Mutating an antibody Fv against a Sphingobacterium protein

The target is a DUF4377 domain-containing protein from Sphingobacterium.

Target sequence: MKRLLLAALIGTAALVSFSSCKKEYITQEVNVLDGTSYVFPVKSTEWIKEGNNTYRKDVAISDLDQRYYEDGHVSAAIIFDTSNDRYEAIPSELYGYQFSYNYSIGVVRIYANDVSGSTPVAPDNMKVKIVLTDASIGN

Starting Fv, numbered sequentially along each chain: VH: DVHLQESGPGLVKPSQSLSLTCYVTGYSITNENLLTWIRQFPGNKLEWMGYIFYKGTTSYNPSLKNRISITRDTSKNQFFLKLNSVTAEDTASYYCAAIIFLEYYSEEYWGQGTTLTVSS VL: QIVLTQSPAIMSASPGEKVTLTCSASSTVGTRFLYWYQQKPGSSPKLWIYSTSNLESGVPARFSGSGSGTSYSLTISSLEAEDGASYFCHQTYESPRTFGGGTKLEIK

Backbone model:
């Protein structure tokens, strides 16, 4: 038996039936592929040093479940607090760092490799935007 | 006593490919580093060409677009520059350089350079 | 791309003079990412000053660096004959990494 899901537009008046008392309600199955956006402030002091020039920040996201991990996608972008005019998508080379990320169930790991040539330091304070995007299996 | 030395053909004809080798001694390129190619034109203008990072990723100057490739062979302790479809504008002295990442600081080493002339 | 402009291309000065070389950037460069190189004829460039103001090992104390944003300088407090060289600023703030056109410092 197919389960029918009502559209996200179901209001408080969903059961209103005025012109005939016997009118049946029609429910329609709607497949919703959603995206959920998270923005995290990350202080320079929160980065964990790995090796001589690499810094990692682990971002816990409990909504990053099996569905997003297997079928969906995680995208990431950053914006420095001191240069707040645009988000920069990662992976990319920005401001003397190579930024990259990976993810597992419940966590996104962001890497900053200081490739400037100076004494390595953690990135300045920033915001990290993470988007979980659902998808249908195409193969 | 880290030492870098460029080696290449000296003369290349237009439309051919340039291949340069950087020989590294006194340091293993399997360690944490940034291996770089820089060129200097007649008239002394310097141009950063690109690097290969010790984790394998590369970064190239967009002015060189799809003509450039930087690779390495860790078993030979060497890294390489390939530049395709050369023209007279590619005539320059070519330098290899390494930035070595240490626990509390970085060190920078340059080769002595090798001159490449593109001429018919 | 950040363009670094060094003017003049050639500068002459006598031993004992104070010399200031300038580097102007087309957009903001973070101070950690601005470098100076010295190059003598027949030699490769040598890192001279890193992160705006830090002297590389072996660089004489008469050299200093300063600046922020789009304006940077290298100063020699009392010029010596051995300081005759070309000096280049360099930035690693944005890719592509770029060099200034250089200033050749000639000793009178």
């Amino acid at each position: 038996m197919k389960r029918l899901l009502l559209a996200a537009l179901i209001g408080t008046a969903a059961l209103v039936s005025f012109s005939s008392c016997k009118k049946e309600y029609i429910t329609q199955e709607v497949n919703v592929l959603d995206g959920t956006s998270y923005v995290f402030p990350v202080k320079s002091t929160e980065w964990i040093k790995e090796g001589n020039n690499t810094y990692r920040k682990d971002v816990a996201i409990s909504d990053l479940d099996q569905r997003y991990y297997e079928d969906g996608h995680v995208s990431a972008a950053i914006i420095f607090d001191t240069s707040n005019d645009r988000y920069e998508a990662i992976p990319s080379e920005l401001y003397g760092y190579q930024f990259s990320y990976n993810y597992s169930i419940g966590v996104v790991r962001i890497y900053a490799n200081d490739v400037s040539g100076s004494t390595p330091v953690a990135p300045d304070n920033m915001k990290v935007k993470i988007v979980l995007t659902d998808a249908s299996i195409g193969n | 006593d880290v030492h870098l030395q460029e080696s290449g053909p000296g003369l290349v004809k237009p439309s051919q490919s340039l291949s340069l080798t950087c020989y590294v001694t006194g340091y293993s390129i399997t360690n944490e580093n940034l291996l770089t190619w820089i060129r200097q034109f007649p008239g002394n203008k310097l141009e950063w060409m690109g690097y290969i990072f010790y984790k394998g990723t590369t970064s190239y100057n967009p002015s060189l677009k799809n003509r450039i490739s930087i690779t390495r062979d860790t078993s030979k302790n060497q890294f390489f520059l390939k530049l395709n479809s050369v023209t007279a504008e590619d005539t320059a002295s070519y330098y290899c350089a390494a930035i070595i990442f240490l626990e509390y600081y970085s060190e920078e080493y340059w080769g002595q350079g090798t001159t490449l002339t593109v001429s018919s | 791309q950040i363009v670094l402009t060094q003017s003049p291309a050639i500068m002459s000065a006598s031993p004992g003079e104070k010399v200031t070389l300038t580097c102007s950037a087309s957009s903001t460069v973070g101070t950690r990412f601005l470098y100076w190189y010295q190059q003598k004829p027949g030699s490769s460039p040598k890192l001279w000053i890193y992160s705006t103001s830090n002297l590389e090992s072996g660089v004489p104390a008469r050299f200093s660096g300063s600046g922020s944003g789009t304006s940077y300088s290298l100063t020699i407090s009392s010029l010596e004959a051995e300081d005759g060289a070309s000096y280049f600023c360099h930035q690693t703030y944005e890719s592509p990494r770029t060099f200034g056109g250089g200033t050749k410092l000639e000793i009178k």

Nothing here rests on binding measurements; every structure and outcome is a prediction.

Round 1 makes two heavy-chain mutations, H:S106I+H:E108Q (binder residues carry H: or L:, target residues no prefix). In CDR-H3, H:S106 hydrogen-bonds to the backbone of S118, while H:E108 has no lasting contact with the target. One would expect this variant to bind more tightly than the starting design, and it becomes the running best. H:I106 lies against G117 and S118, H:Q108 stays clear, and H:Y51 gains packing against Q98. Nonpolar cover may suit this loop, where glycine leaves the backbone exposed, but neither mutation is tested alone.

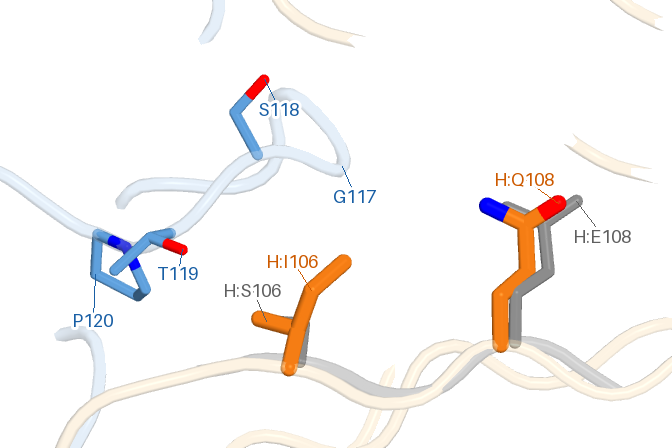
H:S106I+H:E108Q with target residues G117 to P120, showing old side chains in gray, new ones in orange and the target's residues in blue. In every panel, a dashed line is a polar contact in that particular model; the text follows the consensus of the predictions, so the two can differ.

Round 2 tries L:Y35L in CDR-L1. The tyrosine rests on G117 and hydrogen-bonds to S118 and to the backbones of S116 and S118. The modelled complex holds together about as tightly as that of the running best, which stays unchanged. Leucine only grazes S116 and G117, while L:Y50 picks up contact with S118. The lost hydrogen bonds apparently bring little net benefit.

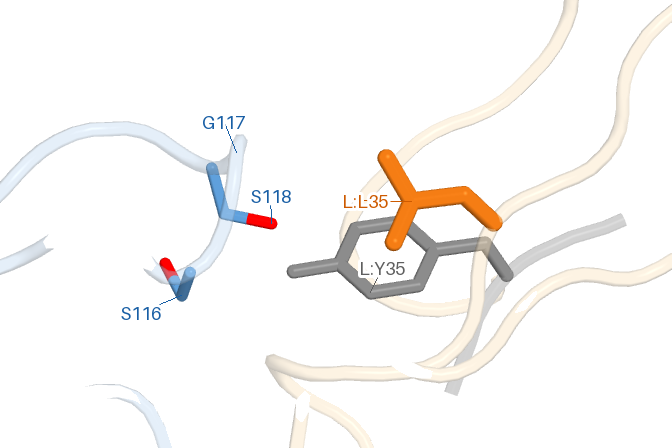
L:Y35L with S116, G117 and S118.

Round 3 tests L:F33Y, also in CDR-L1, where the phenylalanine lies against Y95, G96 and S116. Predicted binding is essentially flat against the running best, so the mutation is dropped. Tyrosine keeps those contacts and adds a hydrogen bond to the Y95 backbone. That bond may only repay the cost of taking the hydroxyl out of water.

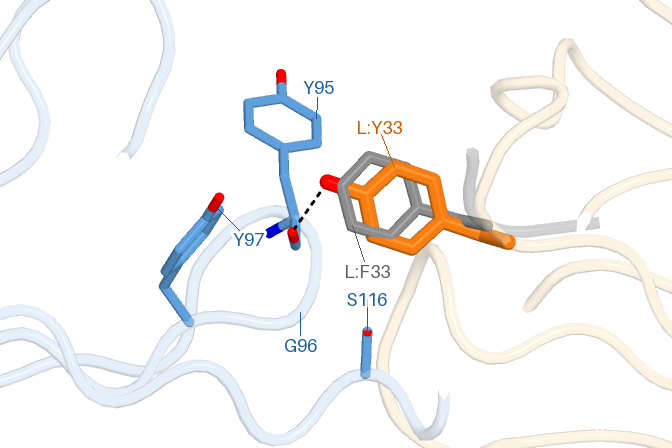
L:F33Y with Y95, G96, Y97 and S116.

Round 4 makes L:Y35F, removing the hydroxyl that bonds to S116 and S118 from the ring that rests on G117. The change is predicted to help binding and joins the running best. Phenylalanine sits against G117 and S118. Taken with the leucine result, this suggests that the site rewards a ring broad enough to cover the loop, with no polar group to bury.

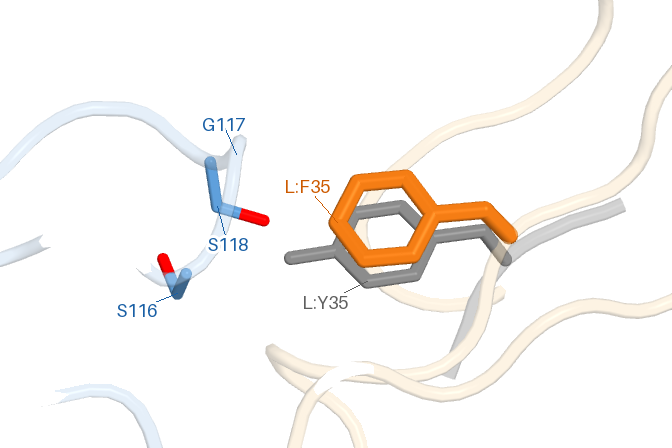
L:Y35F with S116, G117 and S118.

Round 5 introduces H:F101I in CDR-H3. The phenylalanine contacts N53, and its backbone hydrogen-bonds to N52. This variant's computed binding is on par with that of the running best, and it is set aside. Isoleucine keeps the backbone bond and touches both asparagines. Elsewhere, H:Y51 trades packing against Q98 for V115, and H:E32 loses contact with G51. A branched side chain seems able to stand in for the plain ring.

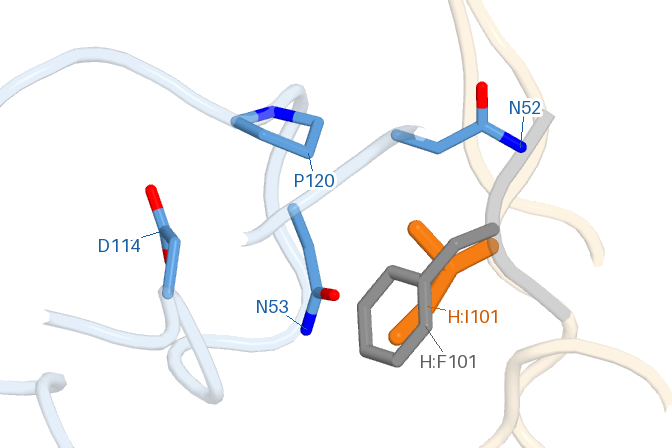
H:F101I with N52, N53, D114 and P120.

Round 6 tries H:L102E at the next position, where leucine only brushes N52. One would expect the variant to bind about as tightly as the running best, so leucine stays. Glutamate is just as peripheral, and H:Y51 loses its packing against Q98. The new charge probably remains in water, where it matters little.

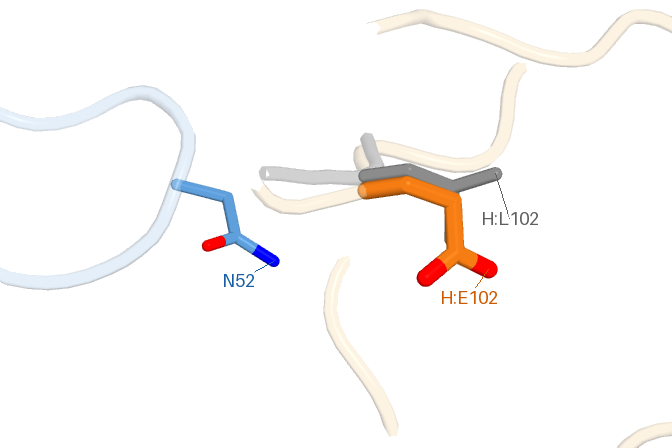
H:L102E with N52.

Round 7 combines H:Y105T+L:S95H. H:Y105 in CDR-H3 has only a glancing contact with T119, as does L:S95 in CDR-L3 with E93. The predicted complex is about as tight as that of the running best, and neither mutation is kept. Both new residues remain at the fringe, probably too loosely engaged for their size to matter.

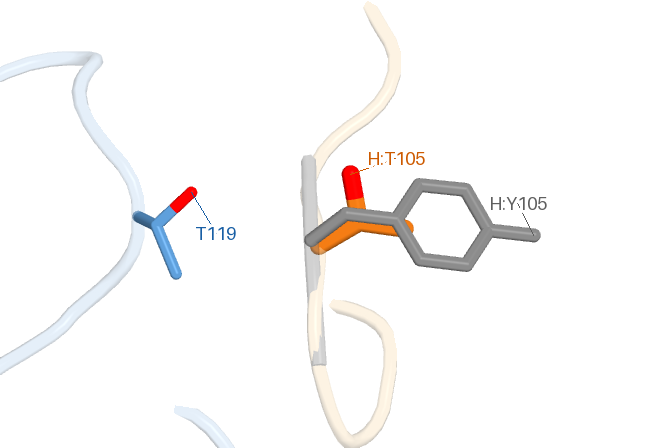
H:Y105T, one of the two mutations, with T119.

Round 8 combines H:Y104N+L:R32F. H:Y104 in CDR-H3 just reaches T119. L:R32 in CDR-L1 forms a salt bridge with D114, hydrogen-bonds to S116 and the T119 backbone, bonds through its own backbone to S118, and leans on V121. Predicted binding is far down against the running best, and the pair is discarded. The variant cannot be placed reliably on the target, so its contacts are unknown. Losing arginine is the likelier cause, since phenylalanine offers neither charge nor side-chain hydrogen bonds, but H:Y104N may contribute.

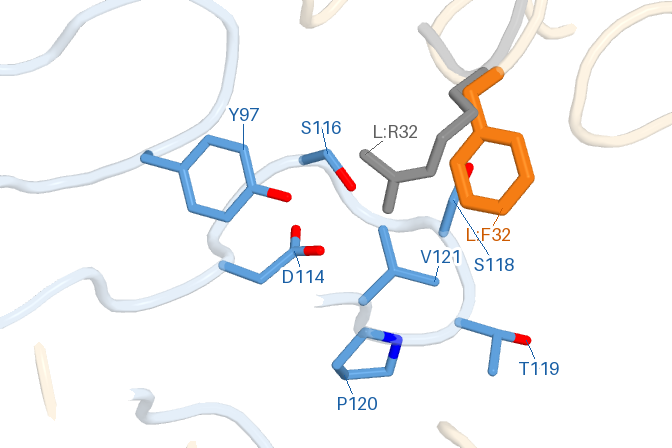
L:R32F, overlaid on the earlier design's pose, with Y97, D114, S116 and S118 to V121.

Round 9 tests L:R97N in CDR-L3. This arginine makes a salt bridge with E93 and a hydrogen bond to the V115 backbone. The change is roughly neutral for predicted binding and is not carried forward. Asparagine makes no persistent target contact, while H:Y51 gains one with V115. E93 has other partners in H:Y51 and H:S59, which may make this salt bridge dispensable.

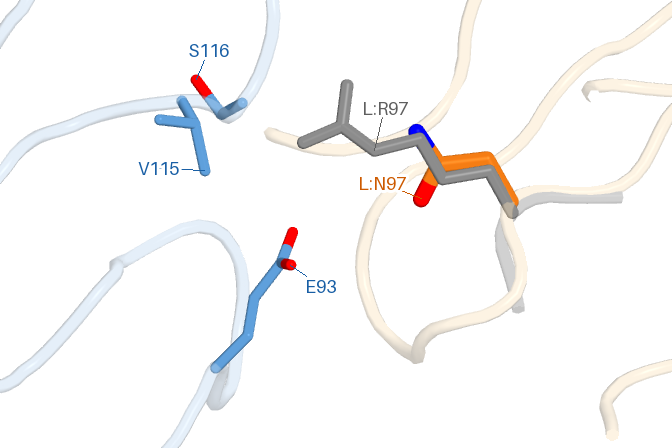
L:R97N with E93, V115 and S116.

Round 10 makes H:F101Y, adding a hydroxyl to the ring that contacts N53, at the residue whose backbone bonds to N52. This variant's computed binding is stronger than that of the running best, which it replaces. Tyrosine keeps both interactions, reaches P120 and hydrogen-bonds to the D114 backbone. Aromatic rings pack well against proline, and bridging two target loops plausibly provides what phenylalanine and isoleucine do not.

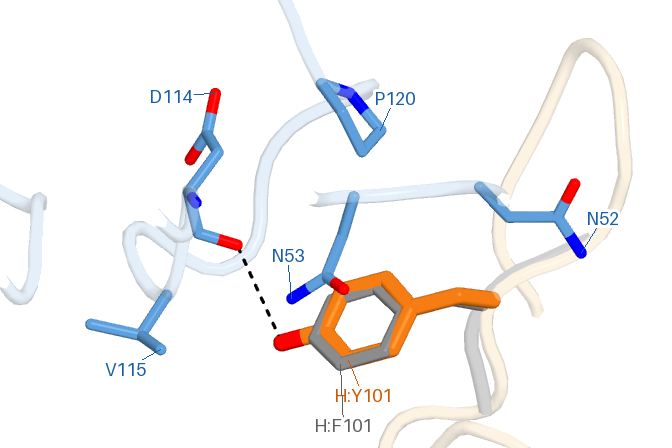
H:F101Y with N52, N53, D114, V115 and P120.

Round 11 tries H:I106H. The isoleucine now covers G117, S118 and P120. One would expect the variant to bind far more weakly than the running best, so isoleucine is retained. Histidine still touches G117 and S118 and hydrogen-bonds to the backbones of G117 and T119, and H:I99 gains contact with G117. However, position 106 no longer reaches P120, and L:R32 loses its backbone bond to S118. A polar ring may be costly to bury here and may disturb its neighbors.

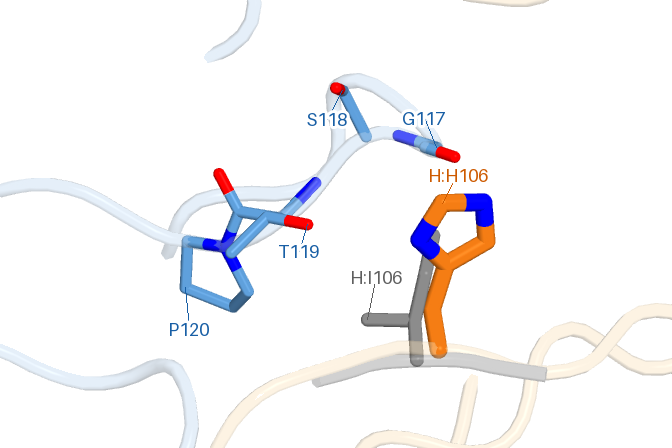
H:I106H with G117, S118, T119 and P120.

Round 12 introduces L:F33N, replacing the ring that lies against Y95, G96 and S116. The modelled complex is tighter than that of the running best, and the mutation is adopted. Asparagine gives up the packing and hydrogen-bonds to the Y95 backbone, while L:R32 gains a hydrogen bond to Y97. Tyrosine makes a bond to Y95 too, without benefit, so the advantage may come from a smaller side chain letting the neighboring arginine settle.

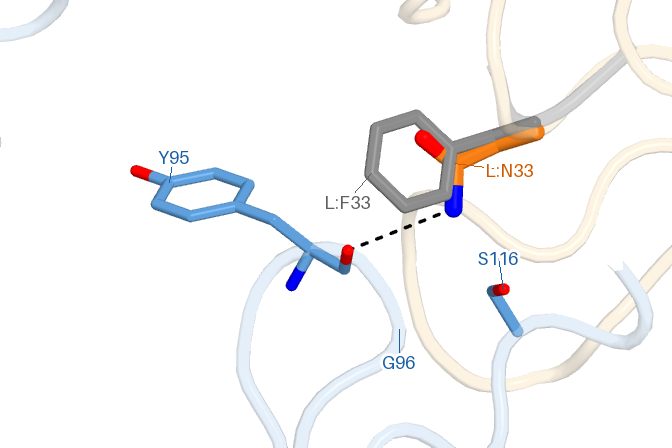
L:F33N with Y95, G96 and S116.

Round 13 tests H:I106Y, replacing the isoleucine that spans G117, S118 and P120. Predicted binding is down against the running best, and the mutation is left out. Tyrosine contacts G117, S118 and T119 and hydrogen-bonds to the G117 backbone. Like histidine, it misses P120, suggesting that a compact nonpolar fit is worth more here than extra hydrogen bonds.

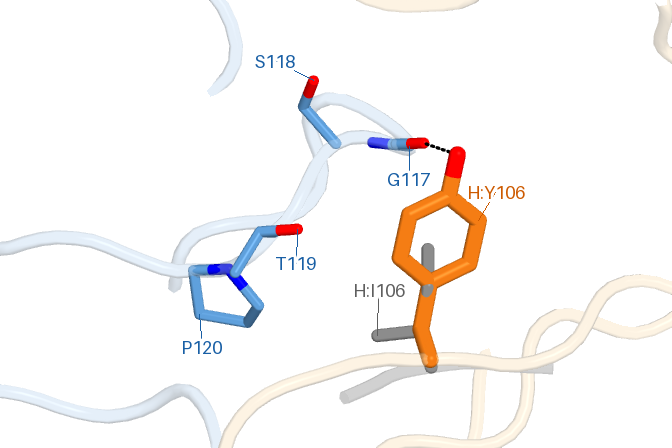
H:I106Y with G117, S118, T119 and P120.

Round 14 makes H:Y101L. The tyrosine touches N53 and P120 and bonds through its backbone to N52; its bond to D114 is absent from the current model. The change is predicted to hurt binding, so tyrosine remains. Leucine keeps the N52 and N53 interactions and H:Y51 gains contact with V115, but P120 is out of reach. This supports the idea that tyrosine's advantage lies in reaching the proline.

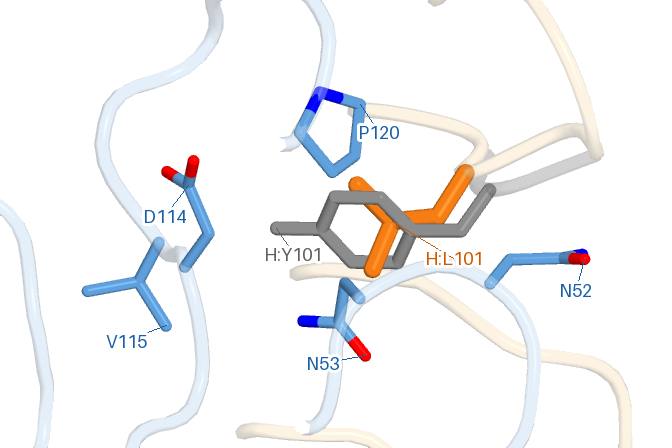
H:Y101L with N52, N53, D114, V115 and P120.

The best design overall is the round 12 variant, H:F101Y+H:S106I+H:E108Q+L:F33N+L:Y35F. It is predicted to bind far better than the starting Fv, with a confidently modelled interface.

Final Fv: VH: DVHLQESGPGLVKPSQSLSLTCYVTGYSITNENLLTWIRQFPGNKLEWMGYIFYKGTTSYNPSLKNRISITRDTSKNQFFLKLNSVTAEDTASYYCAAIIYLEYYIEQYWGQGTTLTVSS VL: QIVLTQSPAIMSASPGEKVTLTCSASSTVGTRNLFWYQQKPGSSPKLWIYSTSNLESGVPARFSGSGSGTSYSLTISSLEAEDGASYFCHQTYESPRTFGGGTKLEIK

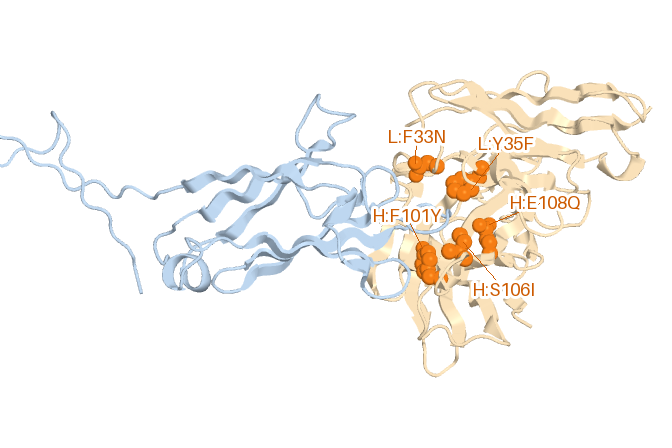
The final complex, with the target in pale blue, the binder in pale orange and side chains that differ from the start as orange spheres.

For this target, the predictions favor nonpolar cover over the loop from G117 to P120: phenylalanine at L:35, compact isoleucine at H:106, and a tyrosine at H:101 long enough to link N53 with P120. Beside this patch they favor polar residues, with arginine at L:32 pairing with D114 and a small asparagine at L:33 bonding to the Y95 backbone. H:Y51 and H:S59 at E93, H:F53 across N53, Q98, N113 and V115, and L:Y93 at Y95 also carry the modelled interface, though none is varied.

The predictions argue against histidine or tyrosine at H:106, leucine at H:101 and, less certainly, replacing L:R32. The substitutions tried at H:102, H:105, L:95 and L:97 make little predicted difference. An added hydrogen bond is not enough by itself, and seems a poor trade when it costs contact with P120.